Design review of a minibinder against a Dyadobacter response regulator transcription factor

The target, a response regulator transcription factor from Dyadobacter or possibly one domain of it, had this sequence: MSIKIIIADDHPMLVDGILGVIREMEIVELADSASNGRHLIARLRQTHFDIVLLDLNMPQLDGIETLKIIKKEFIKVKVIVFTSYGQPELLREIKKLDAEGYLVKNCSSVELKEAISAVAGGAKWFKGVPSNTVSEVYNRDDFLKKYQITQREVEILRNIAEGYTSKEIGEKLFISEFTINAHRRNICRKLNIYTSVGLLNFVRKNGLI

The starting design was a minibinder of 76 residues: SKYEDLKEVLKLVIKAAYKFFELRKNKEINQDELYDLADEYLKEIFKKYPNFTEDEQMAIVDFFFELLYLLIKANQ

In silico complex, binder last:
């Protein structure tokens, strides 16, 4: 089986690195790139591609609109969303639009190759989306939205609940303990909780651990 | 002198707080990106001005994030 892949992303150095990894794969016949959604659509009209790696990390809705166009006009083309940051609403929208996969840009080259191979073989690839936790995720999202708790703040709260110090959390997340302390203060302000016991009870009550 | 270093660092930190606030206000970065960018910048400051103690570094970081918090709050 040989496949043709195109990546749509406007970051030239990242694109060059990704193309290098993709071209190592024996199943890849052609690997090309497009710098935006319009360029991608033009290329899809000129040349057949089996898989699109589509970046949605643009501030405009260009990436989502591009996905809709691909699914409407290029129904045999498979789409792996490739983004540096996403929210749960985005993941749900991507699945609703029938994307075949989802990857974060900091994935390993092994993960990227595995995802491409799986999707080329007709499987779907959604890293870190457990099918059995929909109701837990829904309840957690409601509380997180109410208090405006970010994804990074969830990570910090989980580590606090596991007993890690700010220094240890900083080492795990590759940021200084002083910046972790700033995160902790901001979290406490959002939750209006200023005791360790209260914070731990919040984490347990809302299913963050 | 440490006093001269502190004066220079405070100028840089105040300037950076306004710059990061503008990026946040203009929706060029989200909150998590803001904290990561600030962390990288403050690390570079302490590399250039290495004679601060841990307590002094903590105070400078706290000042930066409090100033940033106040700027964001005042704009809401």
């Amino acid at each position: 089986m040989s496949i043709k892949i195109i990546i749509a992303d406007d970051h030239p150095m990242l694109v060059d690195g990704i193309l290098g990894v993709i071209r190592e794969m024996e199943i890849v016949e052609l690997a090309d790139s497009a710098s935006n959604g319009r360029h991608l659509i033009a290329r899809l009209r000129q040349t057949h591609f089996d898989i699109v790696l589509l970046d949605l990390n643009m501030p405009q809705l260009d990436g989502i609109e591009t996905l809709k166009i691909i699914k409407k006009e290029f129904i045999k083309v498979k789409v792996i969303v490739f983004t540096s940051y996403g929210q749960p609403e985005l993941l749900r929208e991507i699945k609703k639009l029938d994307a075949e996969g989802y990857l974060v840009k900091n994935c390993s080259s092994v993960e990227l190759k595995e995802a491409i191979s799986a999707v080329a073989g007709g499987a779907k690839w959604f890293k870190g989306v457990p099918s059995n936790t929909v109701s837990e995720v829904y309840n957690r999202d409601d509380f997180l939205k109410k208090y405006q708790i970010t994804q990074r703040e969830v990570e910090i709260l989980r580590n606090i609940a596991e007993g890690y110090t700010s220094k240890e959390i900083g080492e795990k997340l590759f940021i200084s303990e002083f910046t972790i302390n700033a995160h902790r203060r901001n979290i406490c302000r959002k939750l209006n909780i200023y005791t360790s016991v209260g914070l731990l009870n919040f984490v347990r009550k809302n299913g963050l651990i | 002198s440490k006093y001269e270093d502190l004066k220079e660092v405070l100028k840089l930190v105040i300037k950076a707080a306004y710059k990061f606030f503008e990026l946040r206000k203009n929706k060029e970065i989200n909150q998590d990106e803001l904290y990561d960018l600030a962390d990288e910048y403050l690390k570079e400051i302490f590399k250039k001005y290495p004679n601060f103690t841990e307590d002094e570094q903590m105070a400078i970081v706290d000042f930066f994030f409090e100033l940033l918090y106040l700027l964001i709050k005042a704009n809401q």

The site on the target comprised T150 to E153, a loop from F174 to S176, and the helix that followed, running through K190. It offered an aromatic ring at F178, hydroxyl groups at T150, S176 and T179, and positive charges at R152, R185, R189 and K190. The binder's second helix lay against the T150 region and the loop, while its third helix followed the target helix from F178 to R189. All structures and binding effects described here were predicted by a model, and experiments might show something different.

The first candidate carried Q31L and D32I in the binder's second helix, and predicted binding was greatly reduced. Q31 had hydrogen bonded to target E153 and K190, and D32 to target T150 and the backbone of R152. The variant could not be placed reliably on the target. Leucine and isoleucine side chains cannot form such bonds, so this end of the interface probably needed polar groups.

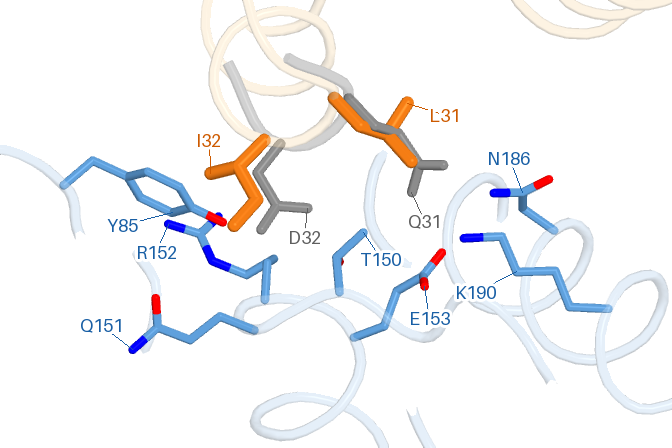
Q31L and D32I are overlaid on the earlier pose near target T150, R152, E153 and K190, with old side chains gray, new ones orange and target residues blue. Here and below, any dashes link polar atoms that lie close in one sampled model; some don't hold up in repeat predictions, and the text doesn't count them.

D36Q in the second helix, paired with Y69W in the third, gave a large predicted loss against the starting design. Binder D36 had formed a salt bridge with target R152, and Y69 had rested against target R189. No dependable binding mode emerged. Either the missing charge or the bulkier ring could have been responsible.

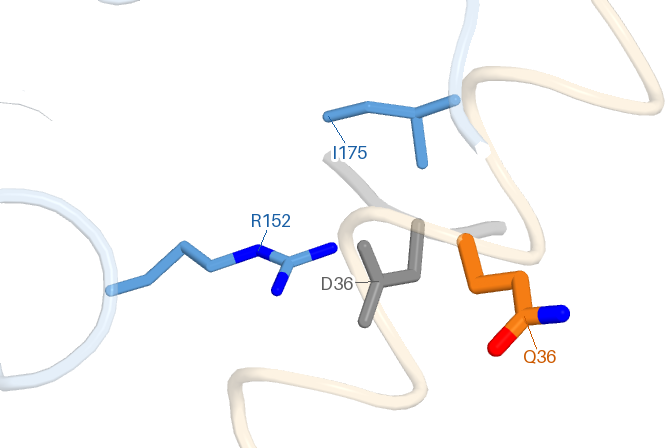
Binder mutation D36Q is shown with target R152 and I175.

With M58Q and D62F in the third helix, predicted binding was improved. M58 had simply packed against target F178. Glutamine kept that contact and added hydrogen bonds to the F178 backbone and to target N181. F62 gave up the aspartate's salt bridge with target R185 and instead lay across N181, A182 and R185.

The binder also shifted, bringing its E54 onto target F178 and its F65 onto H183, while Q31 lost its hydrogen bonds and Y35 left target A182. The new polar bonds and broader packing plausibly outweighed those losses, though neither mutation was tested alone. Both were carried forward in the new running best.

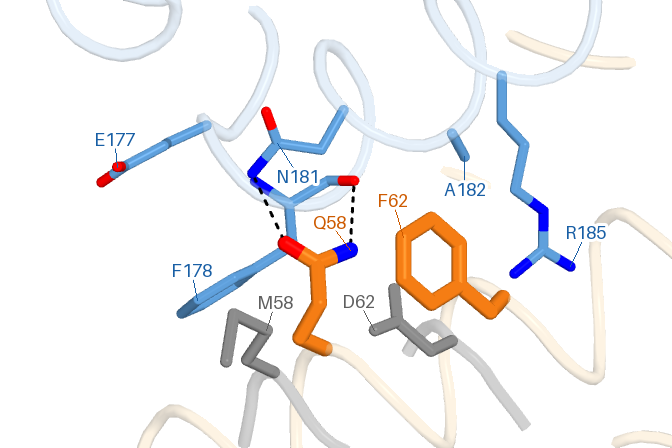
Binder mutations M58Q and D62F are shown with target F178, N181, A182 and R185.

The candidate with Y35N and K73S underperformed the running best in silico. Asparagine still touched target H183, as tyrosine had, and serine lost only a glancing contact with target Q148. Elsewhere, binder F65 came away from H183 and Y69 from R189. The large ring at position 35 may have helped seat the neighboring helix, but its effect could not be separated from that of K73S.

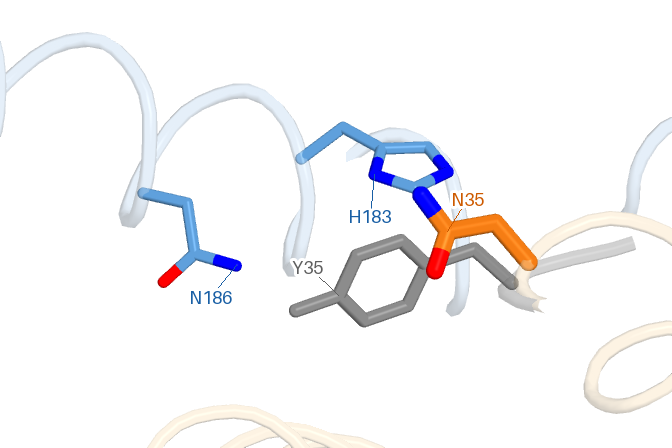
Binder mutation Y35N appears beside target H183 and N186.

For K43A with Q58L, the predicted effect was strongly negative. Binder K43 had hydrogen bonded to the backbone of target F174 and leaned against S176, while Q58 had bonded to F178 and N181. The model found no convincing placement for the variant. Both replacements were nonpolar, which suggested that hydrophobic surface was a poor substitute for the hydrogen bonds at one or both positions.

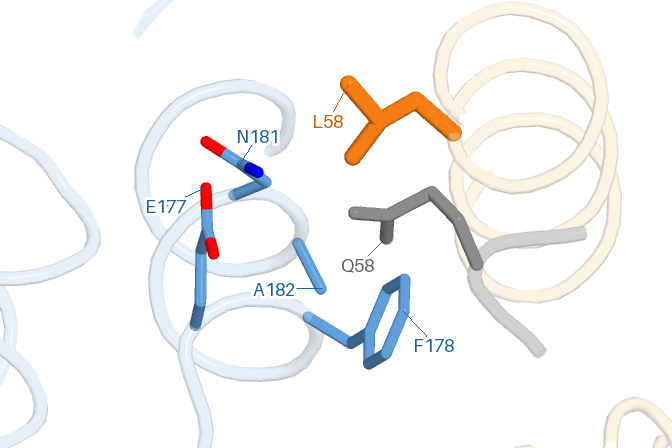
Binder mutation Q58L is drawn with target E177, F178, N181 and A182.

D39N and E54Q each turned an acid into its amide, and together they sharply reduced predicted binding. Binder D39 had nestled against target I175 and T179, hydrogen bonding to the S176 backbone and to the hydroxyls of S176 and T179. E54 had only packed against target F178. The new pose was too uncertain to read. A carboxylate accepts hydrogen bonds through both oxygens, so exchanging one for an amide nitrogen may have spoiled the fit to the loop.

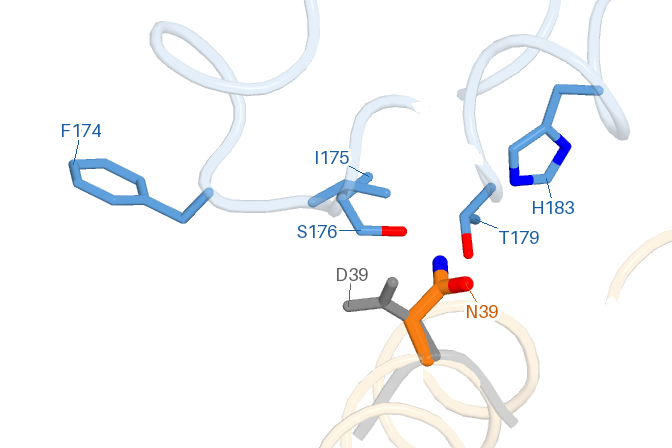
Binder mutation D39N is overlaid on the earlier pose near target I175, S176 and T179.

Combining Q31E with E54Q produced a predicted gain. Binder Q31 had been left merely touching target T150. Glutamate kept that contact and added a salt bridge with K190 and a hydrogen bond with N186, at the price of lying near the like charge of target E153. Q54 packed against F178 as E54 had. Binder Y35 regained target A182, while K43 lost its bond to F174 and F65 left H183.

The new bonds made E31 the likelier source of the gain, although it was not isolated. The result also showed that E54Q could be tolerated, pointing to D39N as the main problem in the preceding candidate. This design became the running best, with Q31E and E54Q added to M58Q and D62F.

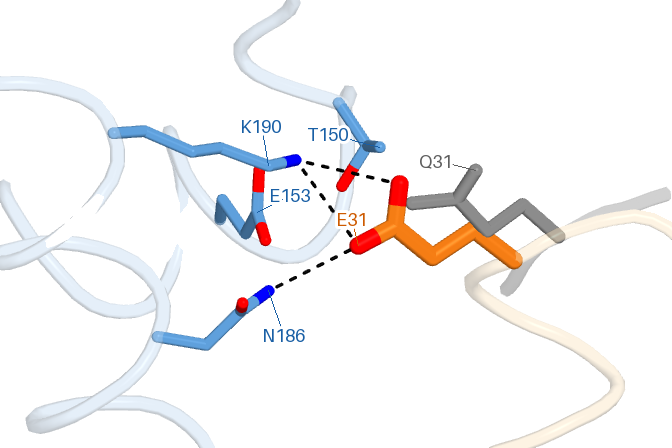
Binder mutation Q31E is shown among target T150, E153, N186 and K190.

E40S with Q57K left predicted binding essentially unchanged, and neither was kept. Binder position 40 made no lasting contact with the target as either residue. Lysine at 57 lay against target F178 just as glutamine had, perhaps because both can offer methylene groups to the ring.

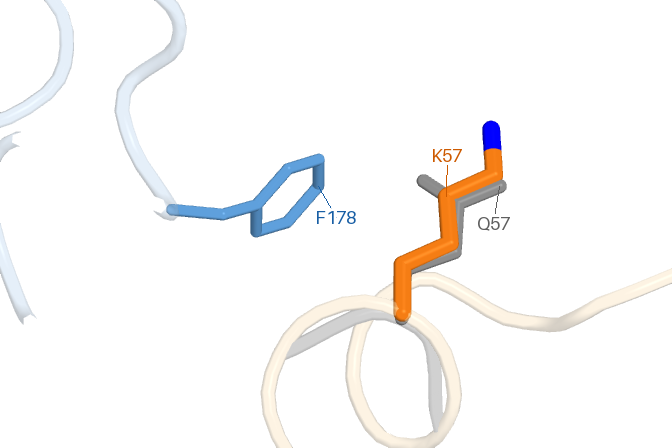
Binder mutation Q57K appears next to target F178.

When E40S was paired with I45V, the predicted effect was about neutral. Both positions lay in the binder's second helix, and neither engaged the target steadily before or after mutation. The running best stayed as it was.

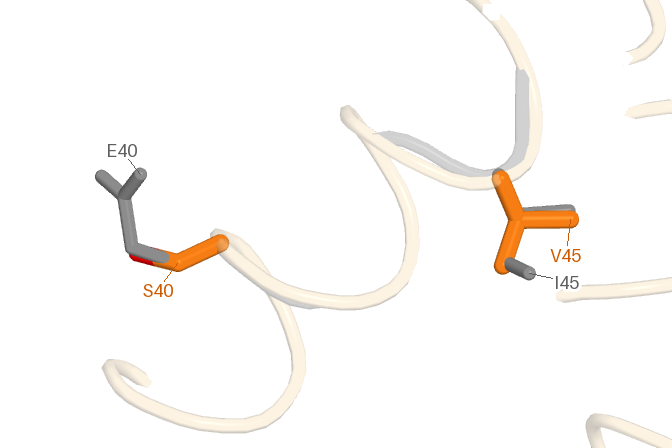
Binder mutations E40S and I45V are shown, with no target residue near enough to draw.

The candidate carrying E40S and E66D roughly matched the running best in silico and did not replace it. Binder E66 had formed salt bridges with target R185 and R189, whereas the shorter aspartate reached only R185. Position 40 again stayed clear of the target, and binder K43 recovered its bond to the F174 backbone. Either the bridge to R189 contributed little or the recovered bond made up for it.

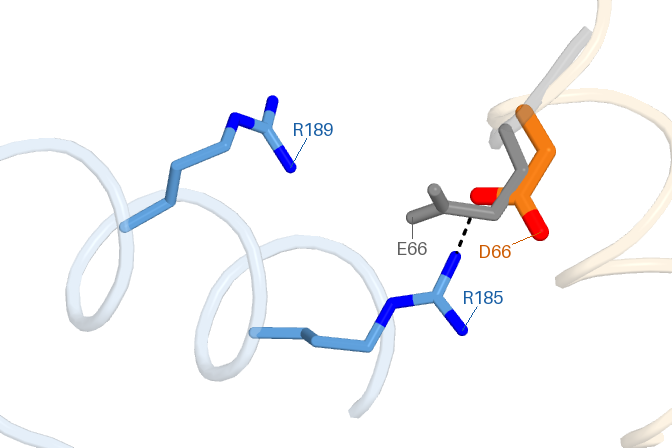
Binder mutation E66D is drawn with target R185 and R189.

D36A and D39N together brought a large predicted loss. Alanine could not replace the salt bridge from binder D36 to target R152, and asparagine altered the group that had bonded to S176 and T179. No trustworthy pose remained. Each position had now lost its charge in an earlier large predicted loss as well, suggesting that these acids helped anchor the second helix.

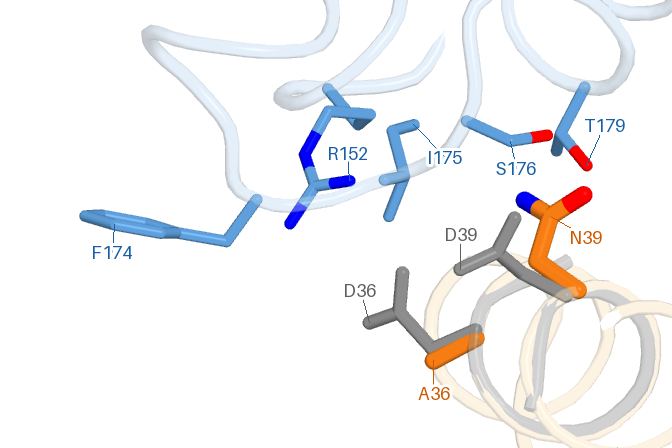
Binder mutations D36A and D39N are overlaid on the earlier pose near target R152, S176 and T179.

Predicted binding was reduced by D39S with K43T. Serine preserved much of the aspartate's role, touching target I175 and bonding to T179 and the S176 backbone, but it lost the bond to the S176 side chain. Threonine only grazed S176, where lysine had packed against it. Binder Y35 gained contact with target T179 and a hydrogen bond to N186, evidently not enough to compensate. A small hydroxyl seemed at best a partial substitute for the carboxylate.

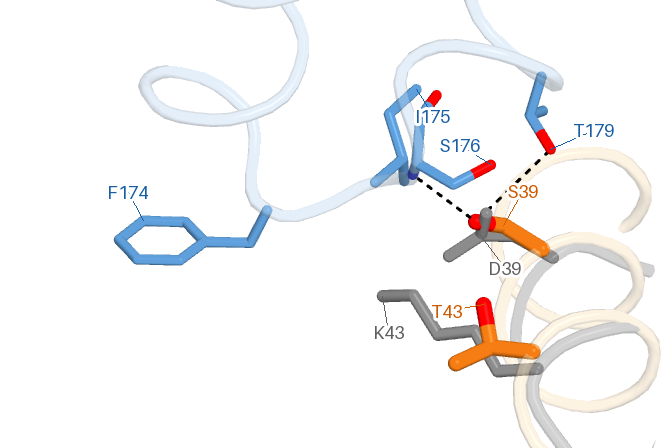
Binder mutations D39S and K43T are shown with target F174, I175, S176 and T179.

D39S combined with Q54E, which restored the original glutamate, underperformed by a wide margin in silico. In the running best, D39 had held the target loop and Q54 had touched F178, but this variant could not be positioned with any certainty. Since D39S had kept a defined pose alongside K43T, returning a negative charge to position 54 may have added to the damage. The contacts did not show why, as both glutamate and glutamine had packed against F178 before.

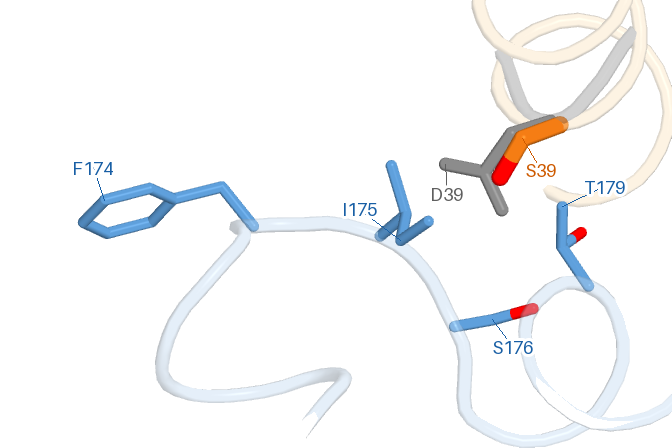
Binder mutation D39S is overlaid on the earlier pose beside target I175, S176 and T179.

The predicted effect of D39G with Y69D was strongly negative. Glycine lost the aspartate's hydrogen bonds and only brushed the target around S176 and T179, while D69 scarcely reached R189, where tyrosine had packed. The binder shifted, so that E31 left target T150, Q54 and Q57 left F178, and D32 approached the like charge of E153. Binder Y35 did gain packing and a hydrogen bond with target N186. Placing an acid near R189 created no salt bridge, and glycine may also have weakened the second helix.

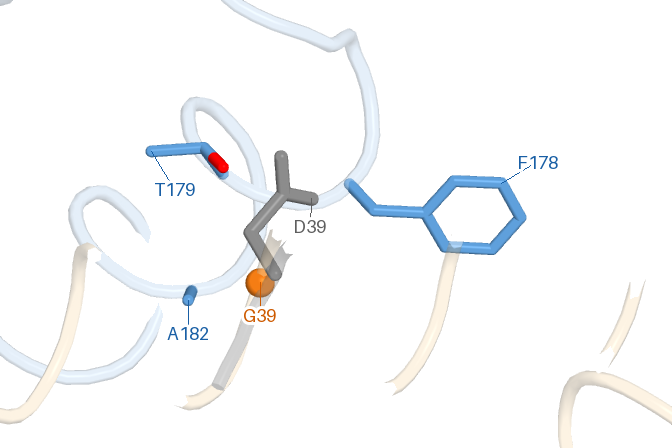
Binder mutation D39G is shown near target F178, T179 and A182, with the old binder overlaid on the new pose.

Q58R and V61Q in the third helix greatly reduced predicted binding. Both new side chains still touched target F178, but arginine did not reproduce the glutamine's bonds to the F178 backbone and N181. The binder moved, separating K43 from target S176 and Q54 from F178, and target N186 bonded to binder Y35 in place of E31. As with Q58L, losing the particular reach and bonding of glutamine was a plausible cause, though a polar residue at 61 could also have contributed.

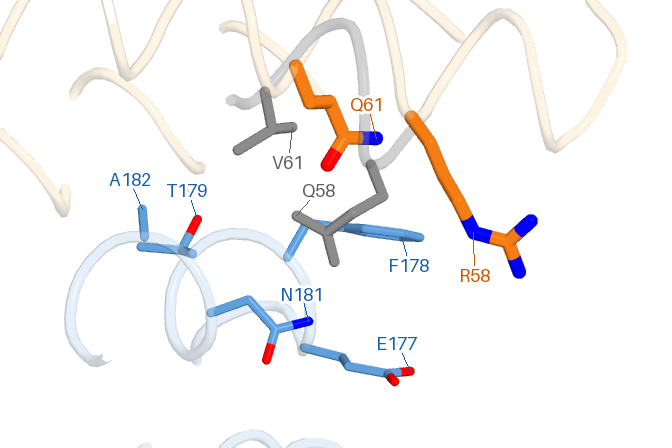
Binder mutations Q58R and V61Q are drawn with target F178, T179, N181 and A182.

V61I with F62Q resulted in a large predicted loss. Isoleucine kept the valine's contact with target F178, but glutamine at 62 touched only R185, giving up the ring's coverage of N181 and A182. Nearby, binder Q57 came off F178, and Q58 lost its bond to the F178 backbone and its packing against N181. The phenylalanine may have supported this whole patch, or the extra bulk at 61 may have displaced its neighbors.

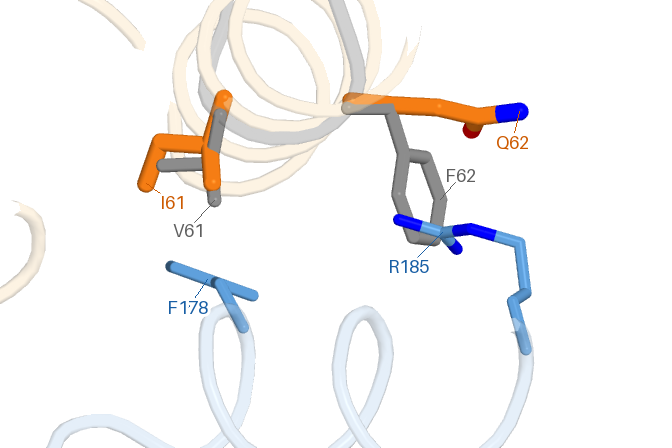
Binder mutations V61I and F62Q are shown near target F178 and R185, with the old binder overlaid on the new pose.

The best design overall carried Q31E, E54Q, M58Q and D62F. It far outperformed the starting design in silico, and its interface was modelled with confidence. Its sequence was: SKYEDLKEVLKLVIKAAYKFFELRKNKEINEDELYDLADEYLKEIFKKYPNFTQDEQQAIVFFFFELLYLLIKANQ

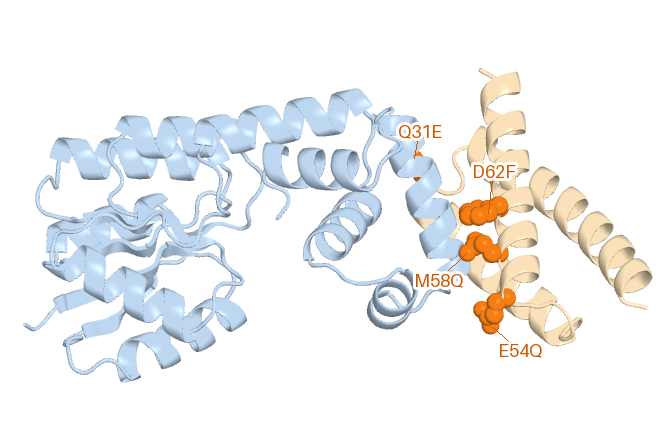
The whole final complex is shown with the target pale blue, the binder pale orange and the side chains that differ from the start as orange spheres.

On the binder's second helix, the predictions favored acids matched to the target's positive charges and hydrogen bond donors. These were E31 toward K190 and N186, D32 toward T150 and the R152 backbone, D36 toward R152, and D39 toward S176 and T179. The case for D39 was the most consistent, since every candidate with asparagine, serine or glycine there showed a predicted loss. The favored design also kept Y35 against target A182 and H183, and K43 against S176.

On the third helix, the predictions favored surrounding target F178 with binder Q54, Q57, Q58 and V61, with the glutamine at 58 also bonding to the F178 backbone and N181. Aromatic rings covered the adjoining surface, with F62 over target N181, A182 and R185, F65 over T179 and A182, and Y69 against R189. Either acid served at binder position 66 opposite R185, and lysine at 57, serine at 40 and valine at 45 were tolerated.

The predictions disfavored hydrophobic residues at binder positions 31 and 32, loss of charge at 36 or 39, leucine or arginine at 58, and smaller polar replacements for the rings at 35, 62 and 69. Because mutations always came in pairs, each of these single-position preferences remained an inference.